Student: A leucine sits in a loop at the binding site of this protein-tyrosine-phosphatase from Stentor coeruleus, and a helical minibinder is modelled against it.

The target is: MSTSNFHQIIPGLFISDSPCASNMNFLLDKNISHILICARELKPKFPKDFNYCKLDILDTKRYNLKPHFDEAIRFIQSALNSRENVLVHCNLGISRSSSIVIAYLMDKCDMSYCKAFRHLSKLHPIANPNQGFVNQLKLFDGGRKELKKNSCVCLVM

The starting binder is: QLSKLIQEQIYGIVYKAKYLNEKYGEAAQELLDEFFNKLYEAKSDEERKKYIKKYRERFARLEKKLEKKKKKKQ

Co-folded model of the target and the binder:
């Protein structure tokens, strides 16, 4: 029936690919009300039915993710604070959406990059941010640690 | 957007690579990263199909190599 790439990562936070995000039955089954699109090439499929936020991210190692982190994290957190369910997706569910979910886990769940990636990968096995995104997420983790406290940098290979 | 067939074939490679990484200590991660670098550069589904076929074969060869190394060290 369905080897779908549509997975819950923490209570209320989901990740998927575009086919799953375009399936009304999947969205309704999980009570999704908020959808974060992490892909320049995608558009809201059901704009009258869900609360959309779109980040025009290209899946290239040189694309700068940093400007999107705060907006993405606020959108996700706002939905979860309201006890609403949020779906974060891109085209394949491999790189862009995974990177955004990892940034959320690091910032709001106080996980290191390595812990966030392991947590995500157990629940969403196809998660694999591109090399440029990995570097930027580790820099985000490092900058976060200086503000709170110096801590060990986790190597993920 | 990618065709459904191409998308499913990419997922197959990712699951295979993740399996090898779990079994052999991240041994397939470098090859997986190389695969995605090639997919990013591809400009048509025909090119993507060629890289999918090429890397499916490369992951199979990597698996055989890792199996042989593990048996020798046992």
């Amino acid at each position: 029936m369905s080897t779908s790439n549509f997975h819950q990562i923490i209570p209320g936070l989901f990740i998927s690919d575009s086919p799953c995000a375009s399936n009304m039955n999947f969205l309704l089954d999980k009570n999704i009300s908020h959808i974060l699109i992490c892909a320049r090439e995608l558009k809201p499929k059901f704009p009258k039915d869900f609360n959309y936020c779109k980040l025009d991210i290209l899946d290239t190692k040189r694309y700068n993710l940093k400007p999107h982190f705060d907006e993405a994290i606020r959108f996700i957190q706002s939905a979860l604070n309201s006890r609403e369910n949020v779906l974060v997706h891109c085209n394949l569910g491999i790189s862009r959406s995974s990177s955004i979910v990892i940034a959320y886990l690091m910032d709001k769940c106080d996980m290191s990059y390595c812990k966030a990636f392991r947590h995500l990968s157990k629940l969403h096995p196809i998660a694999n941010p591109n090399q440029g995104f990995v570097n930027q997420l580790k820099l985000f983790d490092g900058g976060r640690k200086e503000l709170k406290k110096n801590s060990c940098v986790c190597l993920v290979m | 957007q990618l065709s459904k067939l191409i998308q499913e074939q990419i997922y197959g490679i990712v699951y295979k690579a993740k399996y090898l990484n779990e079994k052999y200590g991240e041994a397939a991660q470098e090859l997986l990263d190389e695969f995605f670098n090639k997919l990013y550069e591809a400009k048509s589904d025909e090119e993507r199909k060629k890289y999918i076929k090429k890397y499916r074969e490369r992951f199979a060869r990597l698996e055989k190599k890792l199996e042989k190394k593990k048996k020798k060290k046992q």

How firm is the evidence?

Tutor: Every structure and outcome here is a prediction, with no affinity measurement behind it. The leucine is the target's Leu92. Each mutant changes the binder and is compared with the reference, the best design so far.

Student: What does Gln1His do?

Tutor: It is predicted to be neutral, so the reference stays. At the binder's tip, Gln1 rests against target Leu42, whereas histidine hydrogen-bonds to the backbone of target Glu41, apparently an even trade.

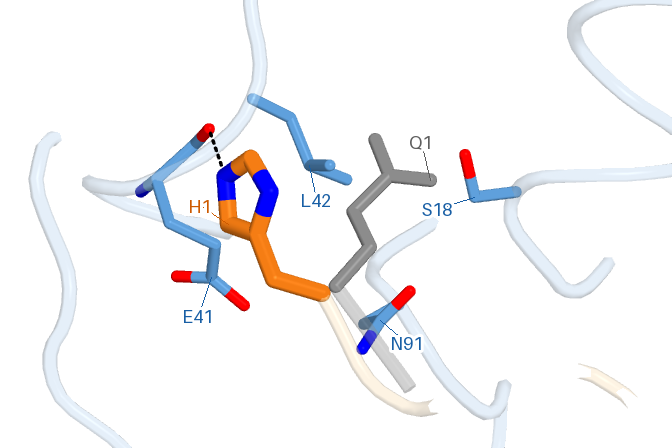
Gln1His near target Glu41 and Leu42, with the old side chain gray, the new one orange and target residues blue. In every panel, a dashed line is a polar contact in that particular model; some don't hold up in repeat predictions, and the text doesn't count them.

Student: And Asp33Ser/Lys70Leu?

Tutor: The pair is predicted to be deleterious. Asp33, in the second helix, only grazes target Asn128 and Gln131, and Lys70, in the third, has no lasting contact. The mutant cannot be placed reliably, and those sparse contacts don't explain why.

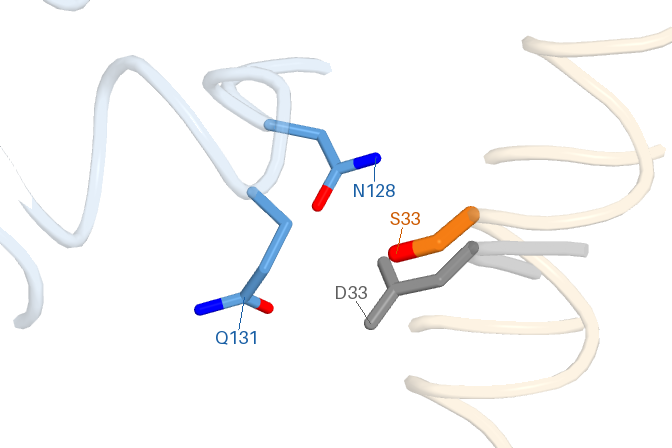
Asp33Ser beside target Asn128 and Gln131.

Student: What about Lys18Ser/Phe36Glu?

Tutor: The prediction is deleterious, and the binding position becomes uncertain. Lys18, in the first helix, hydrogen-bonds to the backbone of target Ala127, while Phe36, in the second, covers target Ile94. Serine may be too short, or glutamate too polar for that greasy neighbour.

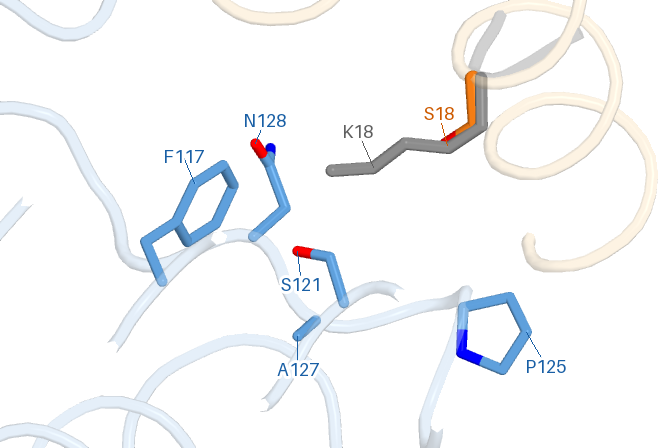
Lys18Ser laid onto the earlier pose, near target Ser121, Pro125, Ala127 and Asn128.

Student: How does Tyr11Ile/Glu26Gly fare?

Tutor: It is predicted to be deleterious, with no dependable pose. From the first helix, Tyr11 nestles among target Asn5, Leu92, Ile94 and Ile126, and hydrogen-bonds to Asp17 and the Leu92 backbone. Isoleucine lacks its hydroxyl and is the likelier cause, though Glu26, a loop residue without steady contacts, changes too.

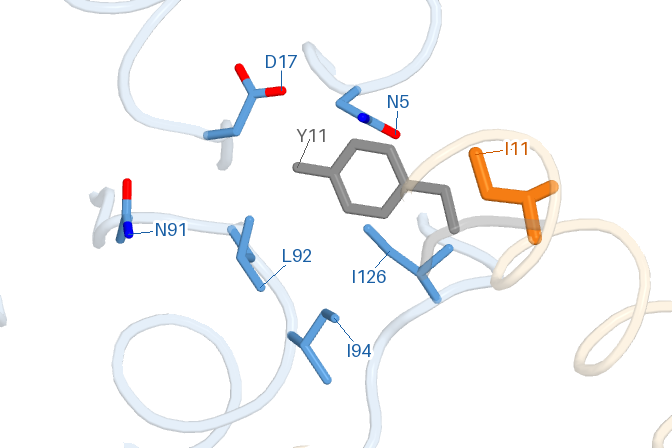
Tyr11Ile among target Asn5, Asp17, Leu92, Ile94 and Ile126.

Student: What happens with Gln7Arg?

Tutor: This is predicted to be strongly beneficial and becomes the reference. Gln7, in the first helix, lies against target Pro19 and Leu92 and hydrogen-bonds to the Asn91 backbone. Arginine keeps all that and adds a hydrogen bond to Asn91 itself, while binder Lys18 gains contact with target Asn128. A long stem ending in hydrogen-bond donors seems to suit this mixed surface.

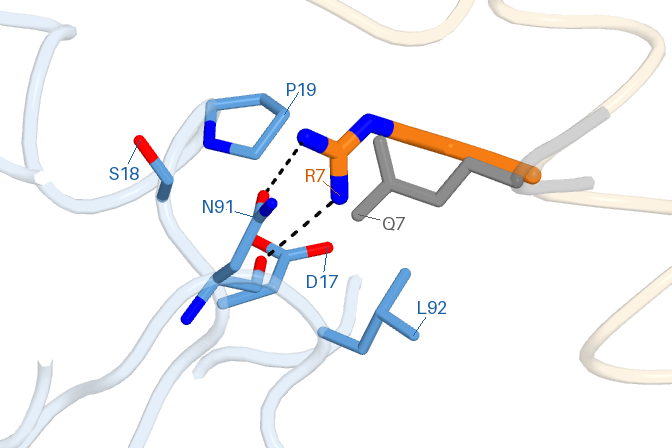
Gln7Arg beside target Pro19, Asn91 and Leu92.

Student: And Arg7Ile?

Tutor: Strongly deleterious, by prediction. Isoleucine still meets target Pro19 and Leu92 but cannot hydrogen-bond to Asn91. Binder Tyr11 also loses its packing against Leu92, and Lys18 its contact with target Asn128. Hydrophobic contact alone seems insufficient here.

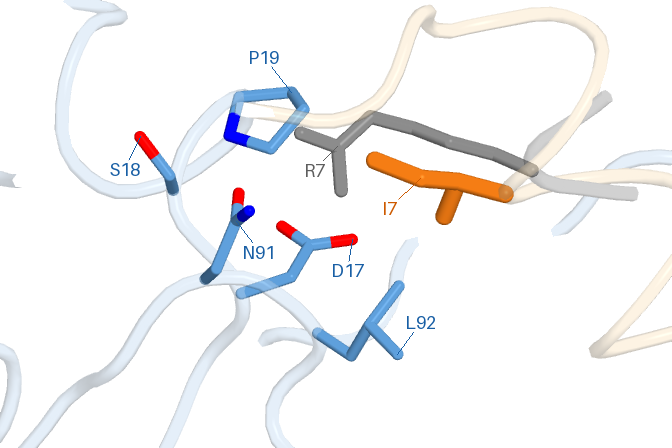
Arg7Ile beside target Pro19, Asn91 and Leu92.

Student: What comes of Leu32Ala/Asp33Leu?

Tutor: It is predicted to be strongly deleterious, leaving no trustworthy pose. Leu32 merely brushes target Asn128. In this reference, however, Asp33 forms a salt bridge with target Lys61, touches Asn130 and hydrogen-bonds to the Gln131 backbone. Leucine cannot supply those polar interactions, a plausible cause, though the alanine may contribute.

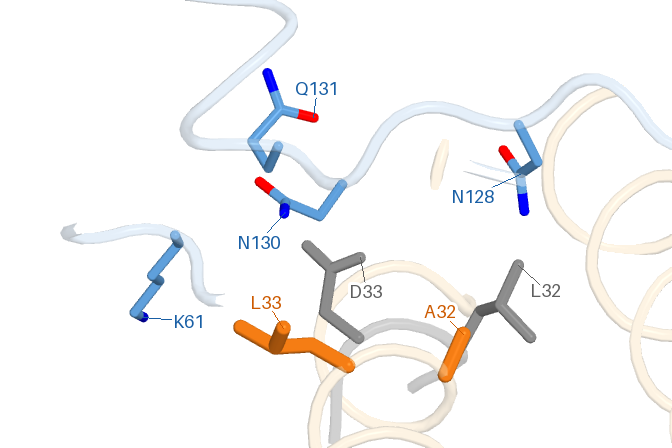
Leu32Ala/Asp33Leu near target Lys61, Asn128, Asn130 and Gln131.

Student: How about Tyr11Ser?

Tutor: A strongly deleterious effect is predicted, and the binder has no settled placement. Serine keeps a hydroxyl, but is probably too short to reach target Asp17 or fill the space between Leu92, Ile94 and Ile126. Taken with the isoleucine mutant, this suggests that both ring and hydroxyl matter.

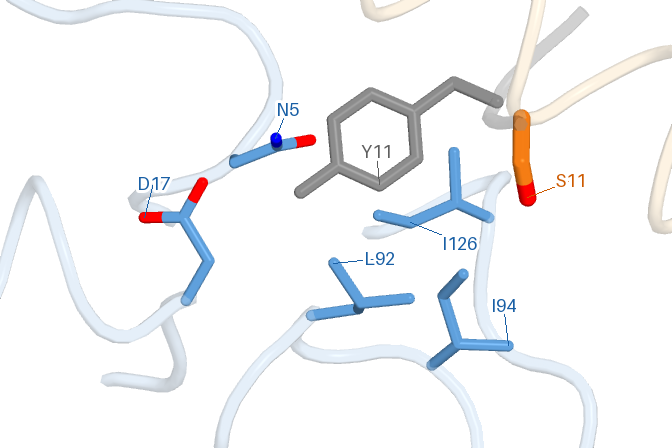
Tyr11Ser among target Asp17, Leu92, Ile94 and Ile126.

Student: And Arg7Ala/Lys18Arg?

Tutor: Together they are predicted to be strongly deleterious, again without a reliable pose. Alanine cannot make Arg7's bonds to target Asn91. Lys18 here hydrogen-bonds to target Ser121 and the backbones of Pro125 and Ala127, where arginine's broader tip might fit poorly. The two effects cannot be separated.

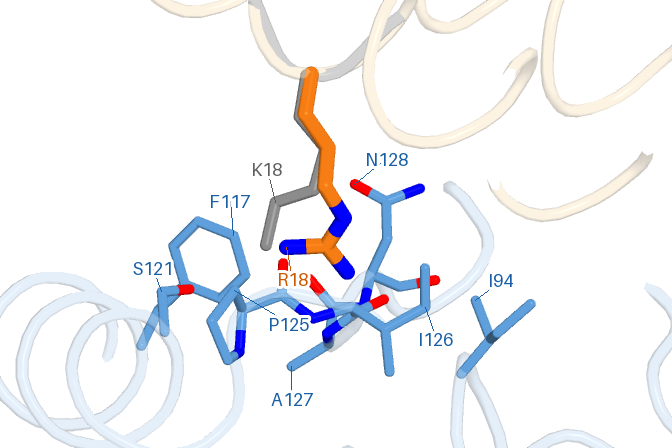
Lys18Arg laid onto the earlier pose, near target Ser121, Pro125, Ala127 and Asn128.

Student: What does Tyr15Asn do?

Tutor: It is predicted to be deleterious. Tyr15, in the first helix, leans on target Pro125 and Ile126, which asparagine hardly reaches. A small polar side chain probably covers this nonpolar patch poorly.

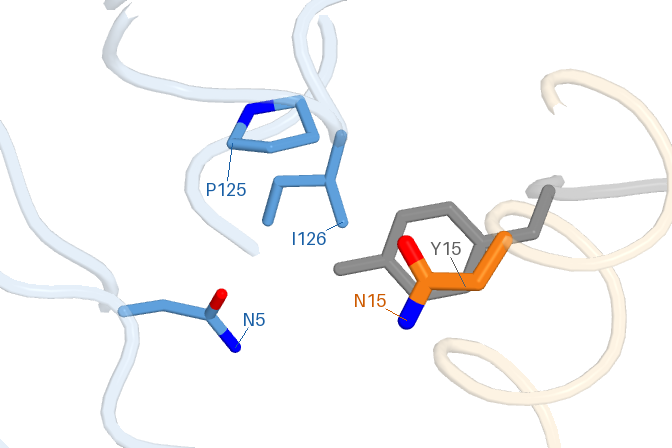
Tyr15Asn near target Asn5, Pro125 and Ile126.

Student: What about Ala27Ser/Phe36Ile?

Tutor: This pair is predicted to be beneficial, and both substitutions enter the reference. Position 27 makes no steady target contact either way. Where Phe36 presses on target Ile94, isoleucine only skims Asp59, Leu92 and Ile94. Meanwhile binder Leu32 settles against target Asn128, and binder Tyr40 against Asn91 and Leu92, although Arg7 loses its Leu92 contact. The smaller side chain may let the second helix seat better, but neither substitution is tested alone.

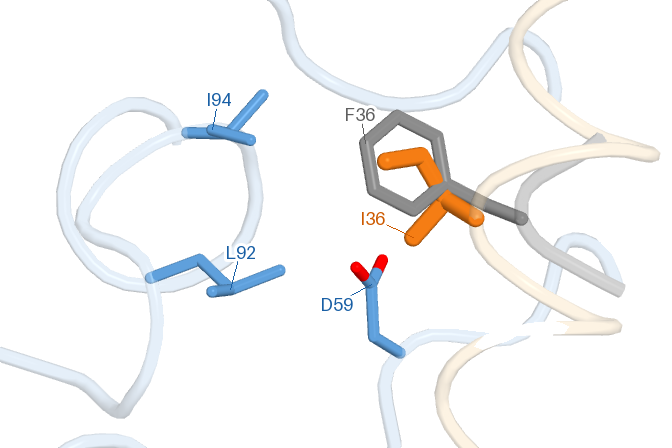
Phe36Ile near target Asp59, Leu92 and Ile94.

Student: And Lys18Pro?

Tutor: The predicted effect is strongly deleterious. Lysine's hydrogen bonds to target Ser121, Pro125 and Ala127 disappear, leaving a faint touch on Asn128. Proline has no amine to donate them and may also distort the first helix.

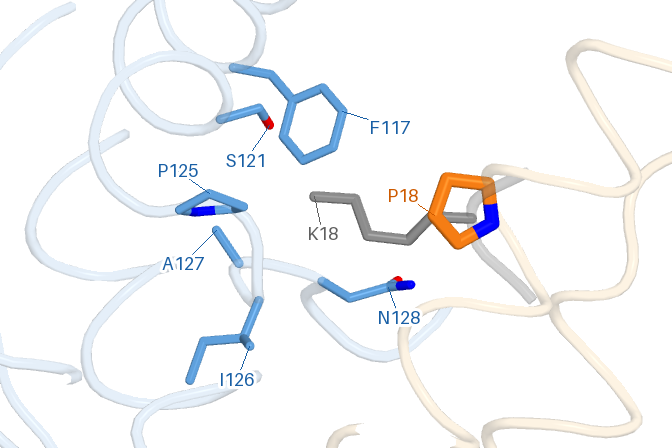
Lys18Pro near target Ser121, Pro125, Ala127 and Asn128.

Student: How does Asp33Ser/Tyr40Phe turn out?

Tutor: It is predicted to be strongly deleterious, and the binder shifts. Serine gives up Asp33's contacts with target Lys61, Asn130 and Gln131, and just grazes Asn128. Tyr40, in the second helix, lies against target Asp59, Asn91 and Leu92 and hydrogen-bonds to Arg96, whereas phenylalanine meets Asp59 and Ser95 without that bond. Binder Arg7 regains Leu92, but Val14, Lys18 and Gln29 each lose contact. Either lost polar anchor could explain the slip.

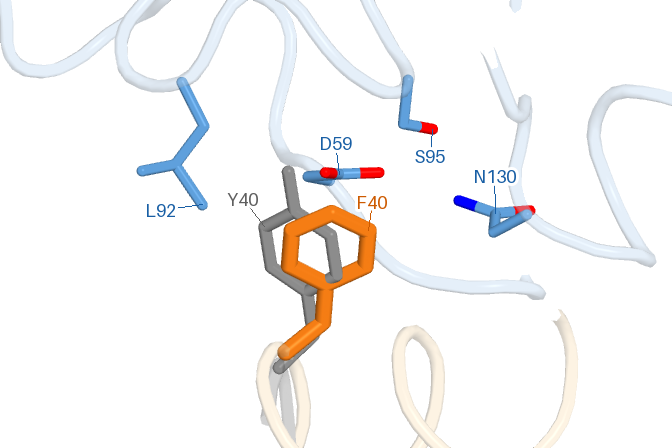
Tyr40Phe, with the old binder laid onto the new pose, near target Asp59, Leu92 and Ser95.

Student: What happens with Leu2Ile/Tyr15Leu?

Tutor: The prediction is beneficial, so both are carried forward. Position 2 lightly touches target Leu92 before and after, and Leu15 covers target Pro125 and Ile126 as tyrosine does. The gains appear elsewhere: binder Lys4 hydrogen-bonds to target Ser2, and Lys18 adds packing against Ile126 and Ala127. The credit cannot be divided, but position 15 seems to need nonpolar bulk more than a ring.

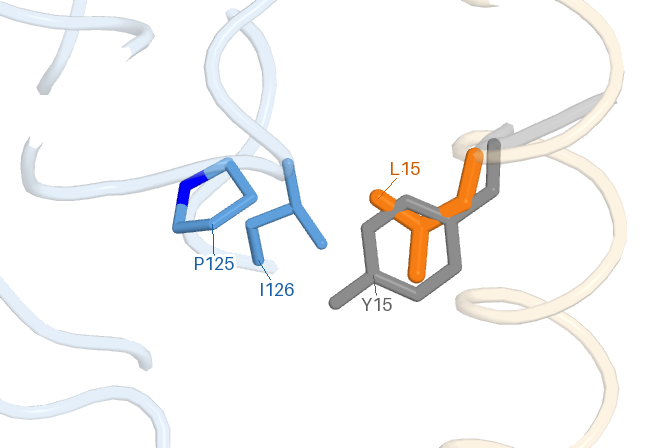
Tyr15Leu beside target Pro125 and Ile126.

Student: And Leu20Ile/Lys69Glu?

Tutor: It is predicted to be neutral and is not kept. Neither position, in the first and third helices respectively, engages the target steadily before or after. Binder Lys4 loses its bond to target Ser2, apparently at little cost.

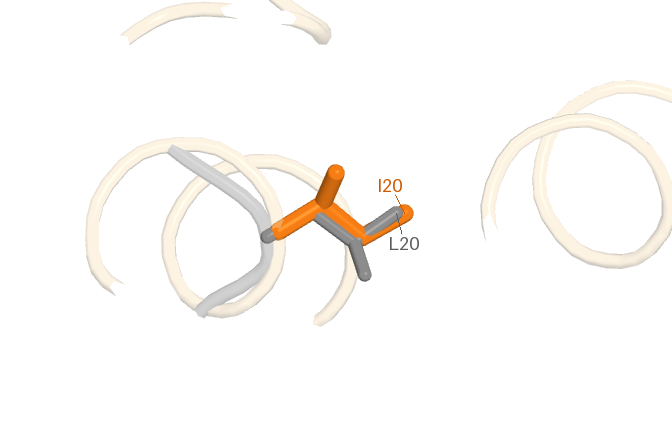
Leu20Ile, with no target residue close enough to be drawn.

Student: What about Ile36Met?

Tutor: This one is predicted to be deleterious. Methionine sits more firmly on target Ile94, and binder Tyr40 gains target Thr60. However, binder Val14 loses Ile94, Lys18 its packing against Ala127, and Lys4 its bond to Ser2. As may be true of phenylalanine, a longer side chain here seems to compromise the fit elsewhere.

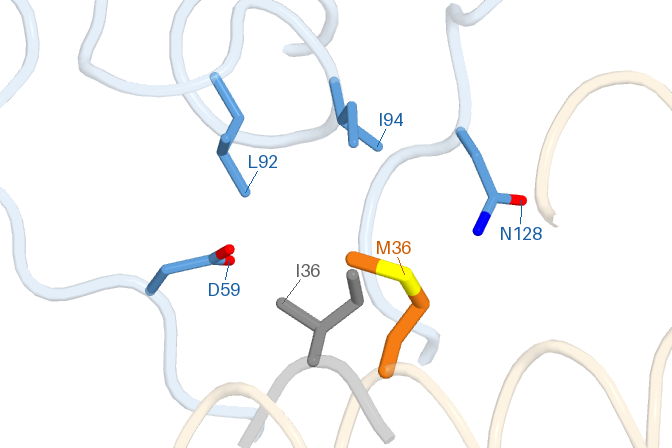
Ile36Met near target Asp59, Leu92, Ile94 and Asn128.

Student: Which design is best overall?

Tutor: The one carrying Leu2Ile/Gln7Arg/Tyr15Leu/Ala27Ser/Phe36Ile. It is predicted to be far better than the start, with a confidently modelled interface.

Its sequence is: QISKLIREQIYGIVLKAKYLNEKYGESAQELLDEFINKLYEAKSDEERKKYIKKYRERFARLEKKLEKKKKKKQ

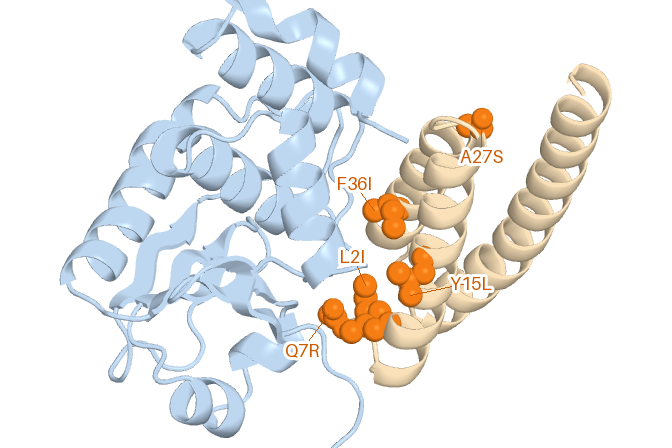
The final complex, with the target pale blue, the binder pale orange and side chains that differ from the start as orange spheres.

Student: So what does this target want from a binder?

Tutor: The predictions favor a first helix that combines packing with hydrogen bonds. That means Arg7 reaching target Asn91, Tyr11 filling the space by Leu92 and Ile94 while bonding to Asp17, and Lys18 donating to Ser121 and the nearby backbone. Nonpolar Val14 and Leu15 cover the target's Ile94, Pro125 and Ile126.

In the second helix they favor, on evidence mostly from paired substitutions, Asp33 by target Asn130 and Gln131, a compact hydrophobic residue at 36, and Tyr40 bonding to target Arg96. Avoid shortening the anchors at 7, 11 and 18 or removing their polar tips, and avoid a small polar residue at 15 or a long side chain at 36.